The site on this target is awkward because it is mostly a loop: polar and small side chains, a glycine, a proline, a few greasy patches and acidic groups of its own. A binder must find enough nonpolar surface to hold on to, satisfy exposed polar groups, including the loop's own backbone, and avoid setting like charges against each other. The target is a RidA family protein from Rhodobacterales, and the binder is a 64-residue minibinder built from three helices. Everything below, structures and outcomes alike, was computed; no assay has tested any of it.

Target sequence: MVNSIYSKNLPTHENPIPHAAKVNNLIMSSAISGKDKNTGLYSPEKESQIKIAFKYFRELLASCNCSPQDVIKIDMFFQDKNDRTLVNKFWEETYPNINLRPARHSHQSALPKGCIFQITFTALKKD
Starting binder: QVKLSEEEIEEAYKLFQERLKKKGIKLSKEKEEESFKFYINALIKAYPDLDAKEIIELFKEYLQ

Predicted complex (target, then binder):
Amino acid sequence: MVNSIYSKNLPTHENPIPHAAKVNNLIMSSAISGKDKNTGLYSPEKESQIKIAFKYFRELLASCNCSPQDVIKIDMFFQDKNDRTLVNKFWEETYPNINLRPARHSHQSALPKGCIFQITFTALKKD
Amino acid sequence: QVKLSEEEIEEAYKLFQERLKKKGIKLSKEKEEESFKFYINALIKAYPDLDAKEIIELFKEYLQ
Repeated sequence: MVNSIYSKNLPTHENPIPHAAKVNNLIMSSAISGKDKNTGLYSPEKESQIKIAFKYFRELLASCNCSPQDVIKIDMFFQDKNDRTLVNKFWEETYPNINLRPARHSHQSALPKGCIFQITFTALKKD
Repeated sequence: QVKLSEEEIEEAYKLFQERLKKKGIKLSKEKEEESFKFYINALIKAYPDLDAKEIIELFKEYLQ
């Protein structure tokens, strides 16, 4: 049976959806973006928006009792896919060991106004 | 990149406060000022070729 996960550390979704869902040790997230939870604004500077999205990625994993090491797949969605190279410094900071990186796939997608980047992840908790 | 005068900063800050009020967002004074500085500076950095008037007009649009 699915268990819904709501995190107080992330912006509330406007649609009636959880931040993540769990069945046994399998966890899948809804979209994670760099929306400021206090103001509802997206940074106009792309690197700042991406940095905030990675912060929420880590915080949602913590709310799921997981860590980045439990992630097996990350899907990344870009308003402009040329921005995917901007992600690499945050990606390498999160996954410095090249042999322990999850799968990663970049998509070009229509995103909400002001949003340039979204993450979804699939994780398998080993405990 | 442009530096805003004291009057221009005050104008932009009032726009920011008005947007927060319209959305029903209440922040402490410290967080409000910190957030304002973050967004206005991020906008200036993203558009280094714009002058002060252009930045303020873009900020108005950004806040809509």

The target's site runs from D36 to E45, with K113 from another loop and S48 and I52 from a helix. In the starting model, binder Y39, on helix 2, sat near the middle, hydrogen-bonding to target D36 and T39 and packing against D36, T39, L41 and S43. Binder R19 on helix 1 bonded to the backbone of T39 and lay against L41. Binder A42 and L43 covered P44, K45 formed a salt bridge with E45, and Y62 on helix 3 touched L41, Y42 and P44. Binder I25 and L27, in the loop between helices 1 and 2, met T39 and N38.

Trial 1 was Y39E. Given this mutation, the model would expect binding that is greatly diminished. The tyrosine's contacts with target D36, T39, L41 and S43 were replaced by no reliable placement at all. Glutamate is charged and has no aromatic ring, so it probably could not stand in for tyrosine against this mixed surface. The starting design remained the best design so far.

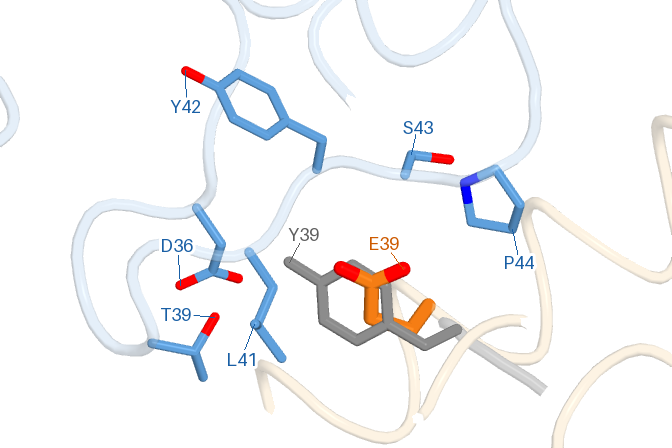
Close-up of Y39E, with the old side chain in gray, the new one in orange and target residues D36, T39, L41, Y42, S43 and P44 in blue. Here and below, any dashes link polar atoms that lie close in one sampled model; the text counts only contacts that most of the models share.

Trial 2 was L27H, in the binder's first loop. The modeled complex suggests that L27H, versus the best design so far, loosens binding to the target. L27 had packed against target N38; the histidine had no dependable position. Swapping a greasy side chain for a more polar one may have cost some packing, though a single modest contact explains little. The mutation was not kept.

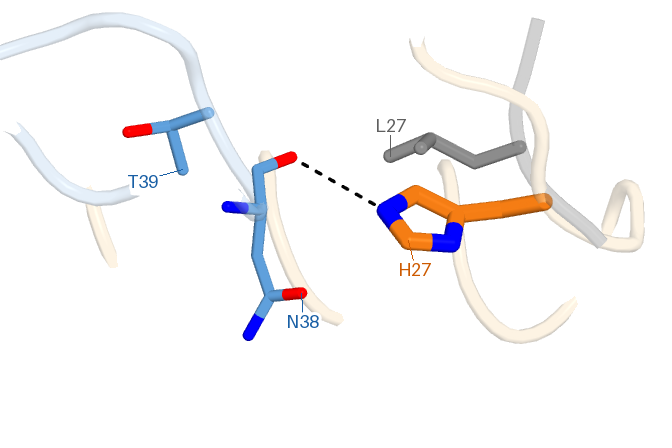
Close-up of L27H, with target residues N38 and T39.

Trial 3 paired Y39I with L43G, both on helix 2. Together they appear to impair binding to the target severely, by the model's estimate. Y39 had its polar and packing contacts around D36 to S43, and L43 had covered P44; neither replacement could be placed with confidence. Isoleucine lacks the hydroxyl and the ring, and glycine has no side chain to pack, but the pair cannot be separated here. The starting design still stood.

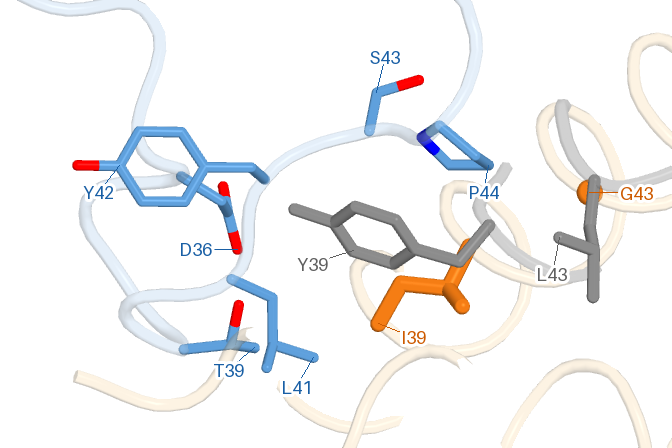
Close-up of Y39I and L43G, with target residues D36, T39, L41, Y42, S43 and P44.

Trial 4 paired I25Y, in the first loop, with Y62F, on helix 3. Given both mutations, the model would expect binding that is improved. I25 had touched only T39, whereas Y25 reached N38, T39 and G40. F62 kept its packing on L41 and P44 but gave up Y62's contact with Y42 and the bond to that residue's backbone. Elsewhere, the backbone of binder E61 bonded to K113 and L63 met L41. The larger Y25 side chain may have helped, but the trial doesn't say which mutation mattered. Both were carried forward.

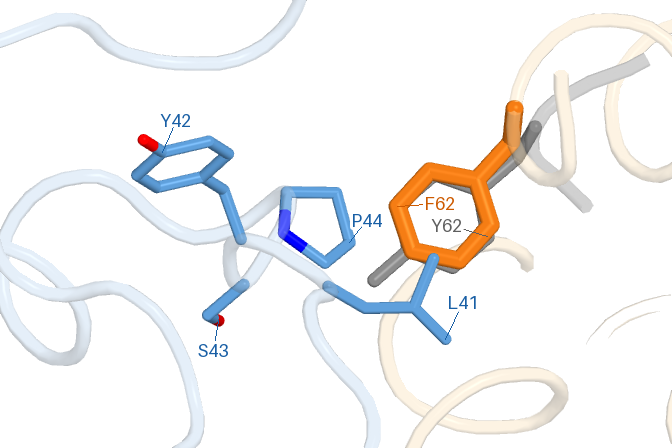
Close-up of Y62F, with target residues L41, Y42, S43 and P44.

Trial 5 was Y39R. The modeled complex suggests that Y39R, versus the best design so far, loosens binding to the target by a wide margin. Y39 was still bonding to D36 and T39 and packing on D36, T39 and L41; the arginine found no trustworthy pose. Opposite charge near D36 did not rescue the position, which suggests that the neutral aromatic side chain matters more here than charge. The mutation was dropped.

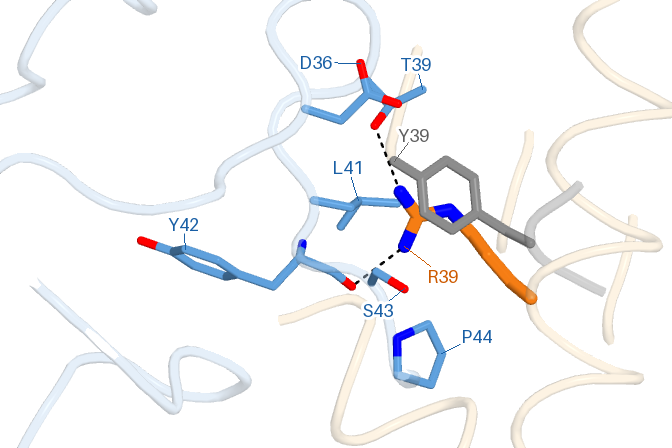
Close-up of Y39R, with target residues D36, T39, L41, Y42, S43 and P44.

Trial 6 was R19F, on helix 1. R19F appears to impair binding to the target, according to the prediction. R19 had bonded to the backbone of T39 and G40 while lying against L41. F19 kept the L41 contact but, with no polar group on its side chain, could not keep the bonds. Binder Y39 also lost its bond to D36, and new packing on P44 by Y39 and A46 did not make up for it. R19 stayed.

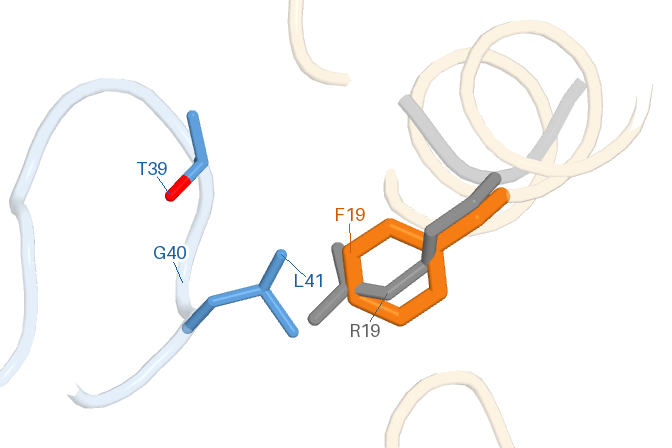
Close-up of R19F, with target residues T39, G40 and L41.

Trial 7 was S35V, on helix 2. Given S35V, the model would expect binding that is strongly diminished. S35 had hardly met T39, and V35 packed against it properly. Yet binder R19 let go of L41, L27 of N38, and Y39 of its bond to D36, while Y39 and A46 moved onto P44. The bulkier side chain may have disturbed its neighbors, though these shifts don't fully account for so large a drop. The design of trial 4 remained the best so far.

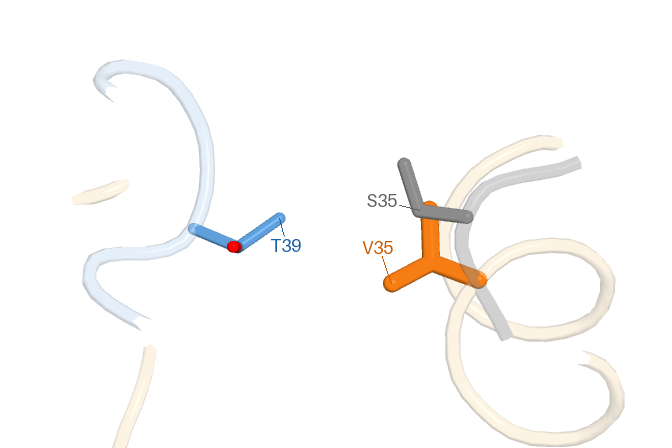
Close-up of S35V, with target residue T39.

Trial 8 was A42D, on helix 2. The modeled complex suggests that A42D, versus the best design so far, tightens binding to the target. A42 had only packed on P44; D42 kept that contact, hydrogen-bonded to S43 and S48, and lay beside E45. Binder F38 also reached S43 and I52, while the contacts of E61 with K113 and L63 with L41 disappeared. A polar side chain plausibly suits the target's serines, even with acidic E45 nearby. D42 was carried forward.

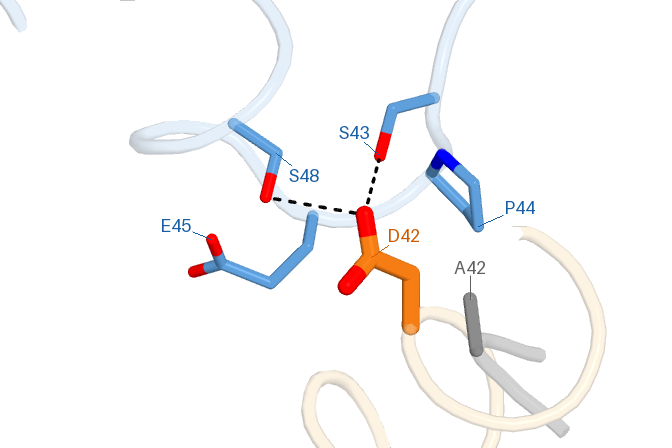
Close-up of A42D, with target residues S43, P44, E45 and S48.

Trial 9 was A46R, one helical turn further along. A46R appears to impair binding to the target badly in the model. A46 had rested on E45; R46 packed on both P44 and E45 and bonded to the backbone of P44. Against those local gains, F38 lost S43 and I52, and Y39 lost its packing on D36. The likely reason is size: a long side chain here may push the helix's other contacts out of place. A46 was retained.

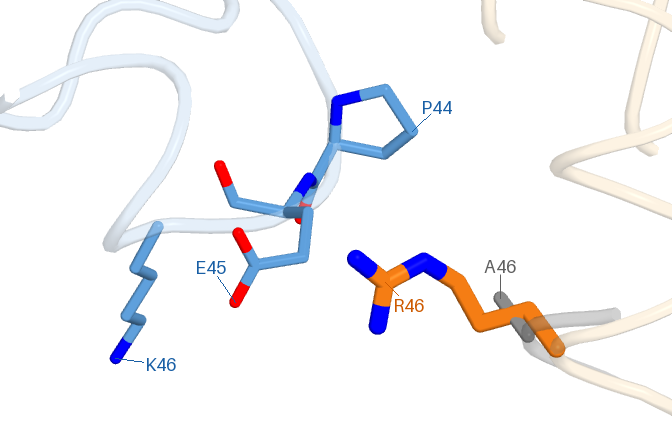
Close-up of A46R, the old binder laid onto the new pose, with target residues P44, E45 and K46.

Trial 10 paired F16Q, on helix 1, with F62L, on helix 3. Given both, the model would expect binding that is much diminished. F16 had only grazed T39 and L41, while F62 packed on L41, Y42 and P44; neither new side chain settled into a reliable position. Both mutations removed an aromatic ring, which may be the common cost, but their effects cannot be told apart. Neither was kept.

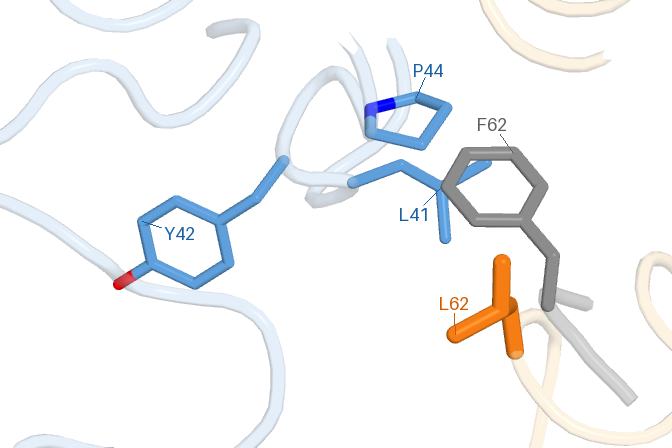
Close-up of F62L, with target residues L41, Y42 and P44.

Trial 11 was Y39M. The modeled complex suggests that Y39M, versus the best design so far, loosens binding to the target. Methionine did find a place, packing on L41 and P44, but the tyrosine's bonds to D36 and T39 were gone, as was its packing on D36, T39 and S43. A flexible greasy side chain probably covers the nonpolar part of this surface without serving the polar part. Y39 stayed.

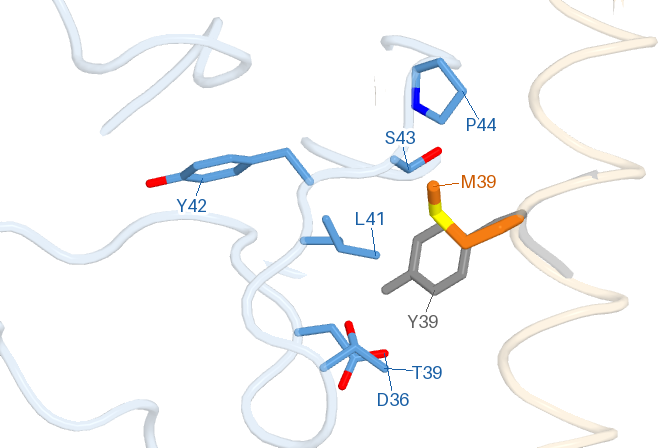
Close-up of Y39M, with target residues D36, T39, L41, Y42, S43 and P44.

Trial 12 was A46L. A46L appears to impair binding to the target, as predicted. L46 packed on P44 as well as E45, and binder E61 formed a salt bridge with K113. Still, F38 again lost S43 and I52, and Y39 lost its packing on D36. Since leucine carries no charge, bulk is the likelier problem at this position. The alanine was kept.

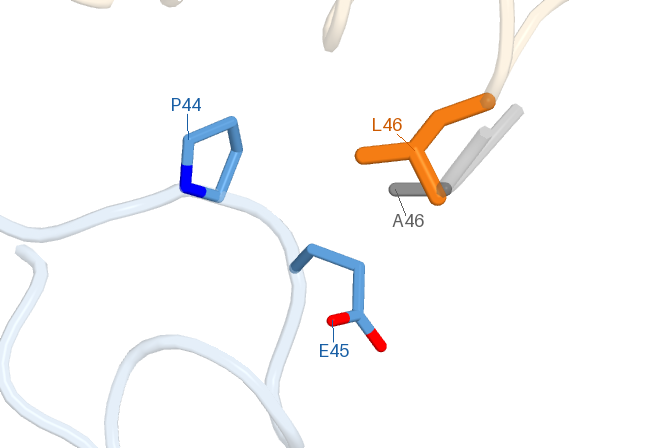
Close-up of A46L, with target residues P44 and E45.

Trial 13 was R19V. Given R19V, the model would expect binding that is far weaker. R19 had bonded to the backbone of T39 and packed on L41; V19 had no steady contact with the target. Valine is probably too short and too nonpolar to do either job. Binder K45 regained a salt bridge with E45, but D42 now sat close to that same acidic residue. R19 remained in place.

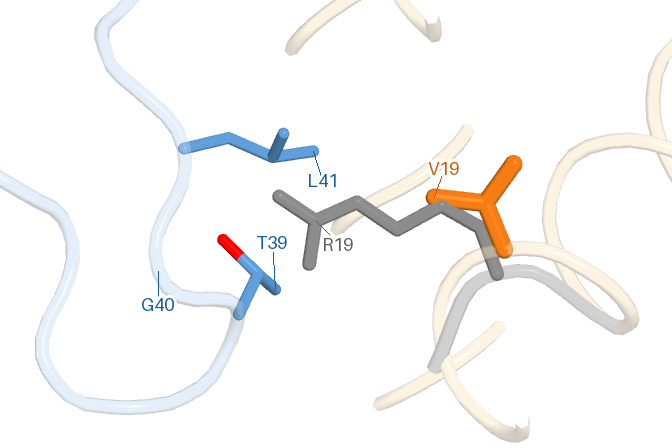
Close-up of R19V, with target residues T39, G40 and L41.

Trial 14 was R19Y. The modeled complex suggests that R19Y, versus the best design so far, tightens binding to the target. Y19 kept both the bond to the backbone of T39 and the packing on L41. Around it, F16 packed on T39, Y25 bonded to the backbone of G40 and K31 met N38, while Y39 lost its bond to and packing on D36. Tyrosine probably works because it pairs an aromatic ring with a polar group, where phenylalanine offered only the ring. Y19 was carried forward.

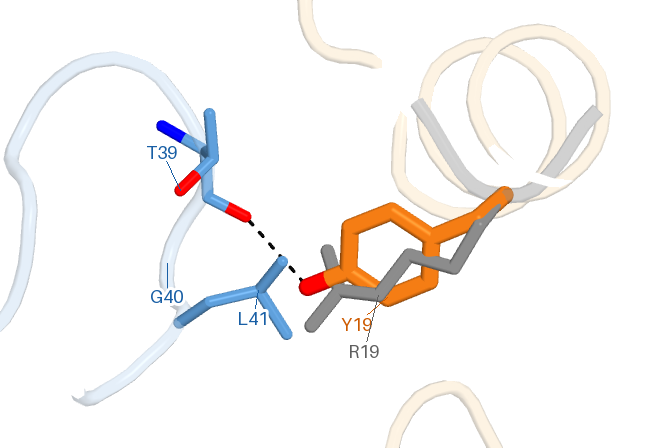
Close-up of R19Y, with target residues T39, G40 and L41.

Trial 15 was Y25I, restoring the starting residue. Y25I appears to have essentially no effect on binding to the target in the model. I25 kept T39 but lost N38, G40 and the backbone bond, and F16, L20 and L27 each lost a contact. In return, F38 packed on S43 and Y39 recovered D36. These changes may roughly cancel. The result also leaves open how much I25Y contributed in trial 4. Y25 was kept.

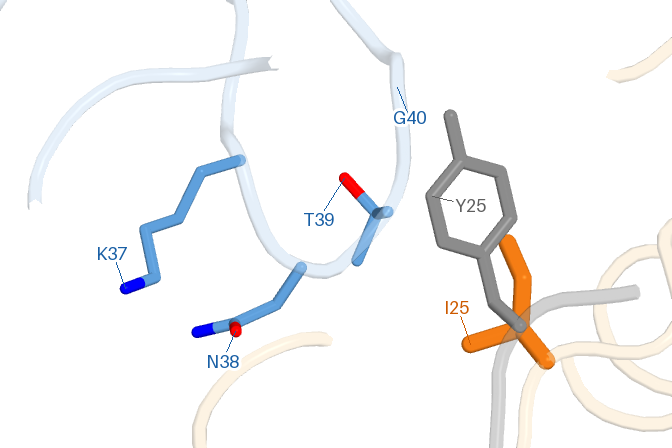
Close-up of Y25I, with target residues K37, N38, T39 and G40.

Trial 16 paired F38M with D42V, both on helix 2. Given both, the model would expect binding that is sharply diminished. M38 lost F38's packing on I52 and found no steady partner. V42 still packed on P44 and E45 but, lacking a polar group, lost the bonds to S43 and S48. Either loss could matter, and the trial doesn't divide the blame. The design from trial 14 remained the best so far.

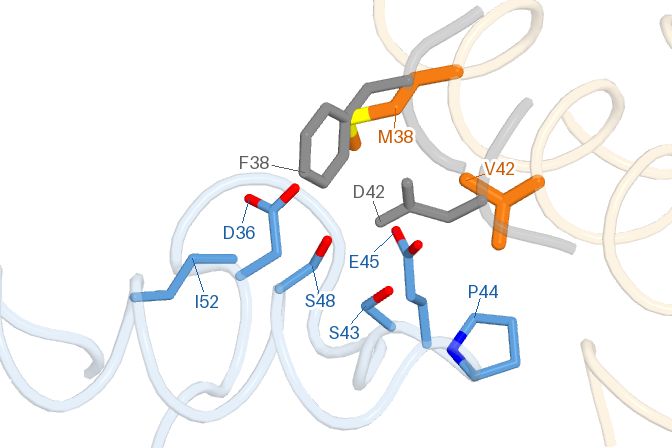
Close-up of D42V and F38M, with target residues D36, S43, P44, E45, S48 and I52.

Trial 17 paired F16G, on helix 1, with Y47V, in the loop after helix 2. The modeled complex suggests that the pair, versus the best design so far, greatly loosens binding to the target. F16 had packed on T39, and Y47 had only brushed P44; neither replacement was placed reliably. Glycine removes a whole aromatic side chain, which may weigh more, but that remains a guess. Neither mutation was kept.

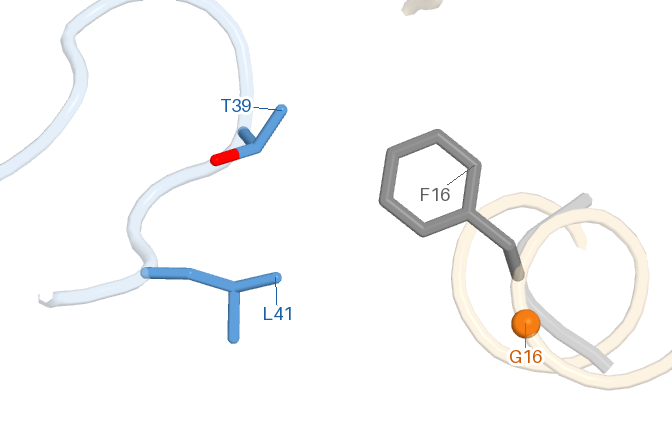
Close-up of F16G, the variant laid onto the earlier design's pose, with target residues T39 and L41.

The best design overall was therefore the one from trial 14, carrying R19Y, I25Y, A42D and Y62F. It is predicted to bind far better than the starting design, with a confidently modeled interface.

Final binder: QVKLSEEEIEEAYKLFQEYLKKKGYKLSKEKEEESFKFYINDLIKAYPDLDAKEIIELFKEFLQ

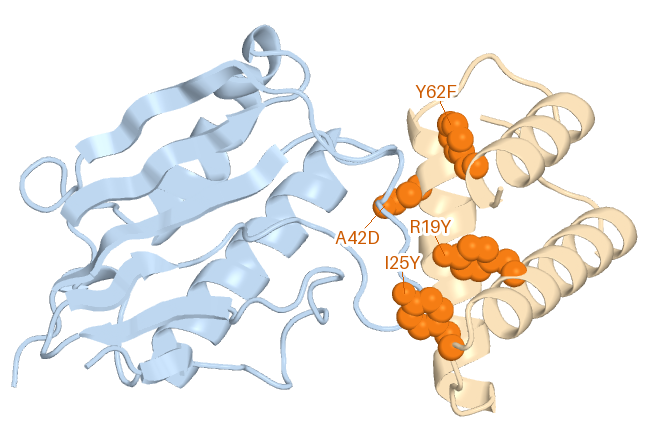
The whole final complex, with the target in pale blue, the binder in pale orange and the side chains that differ from the start as orange spheres.

For this target, the predictions favor a binder that combines aromatic surface with well-placed polar groups. Position 39 wants tyrosine: glutamate, arginine and methionine each lowered the predicted binding, as did isoleucine alongside L43G. Position 19 wants a side chain that can both bond to the backbone of T39 and cover L41. Arginine did this, tyrosine ranked better, and phenylalanine and valine, which cannot make the bond, ranked worse.

Position 42 favors aspartate, which reaches S43 and S48 while still touching P44; its loss was tested only together with F38M. Position 46, facing P44 and E45, should stay small, since both arginine and leucine gained contacts there and still cost predicted binding. Serine at 35 is also best left alone, and leucine at 27 looks preferable to histidine.

Other lessons are looser. Phenylalanines at 16, 38 and 62 and leucine at 43 are sensible to keep, but their replacements were tried only in pairs. Position 25 seems to tolerate either tyrosine or isoleucine. Above all, the predictions advise against judging a mutation by its own new contacts: S35V, A46R and A46L all gained some locally while the interface around them suffered.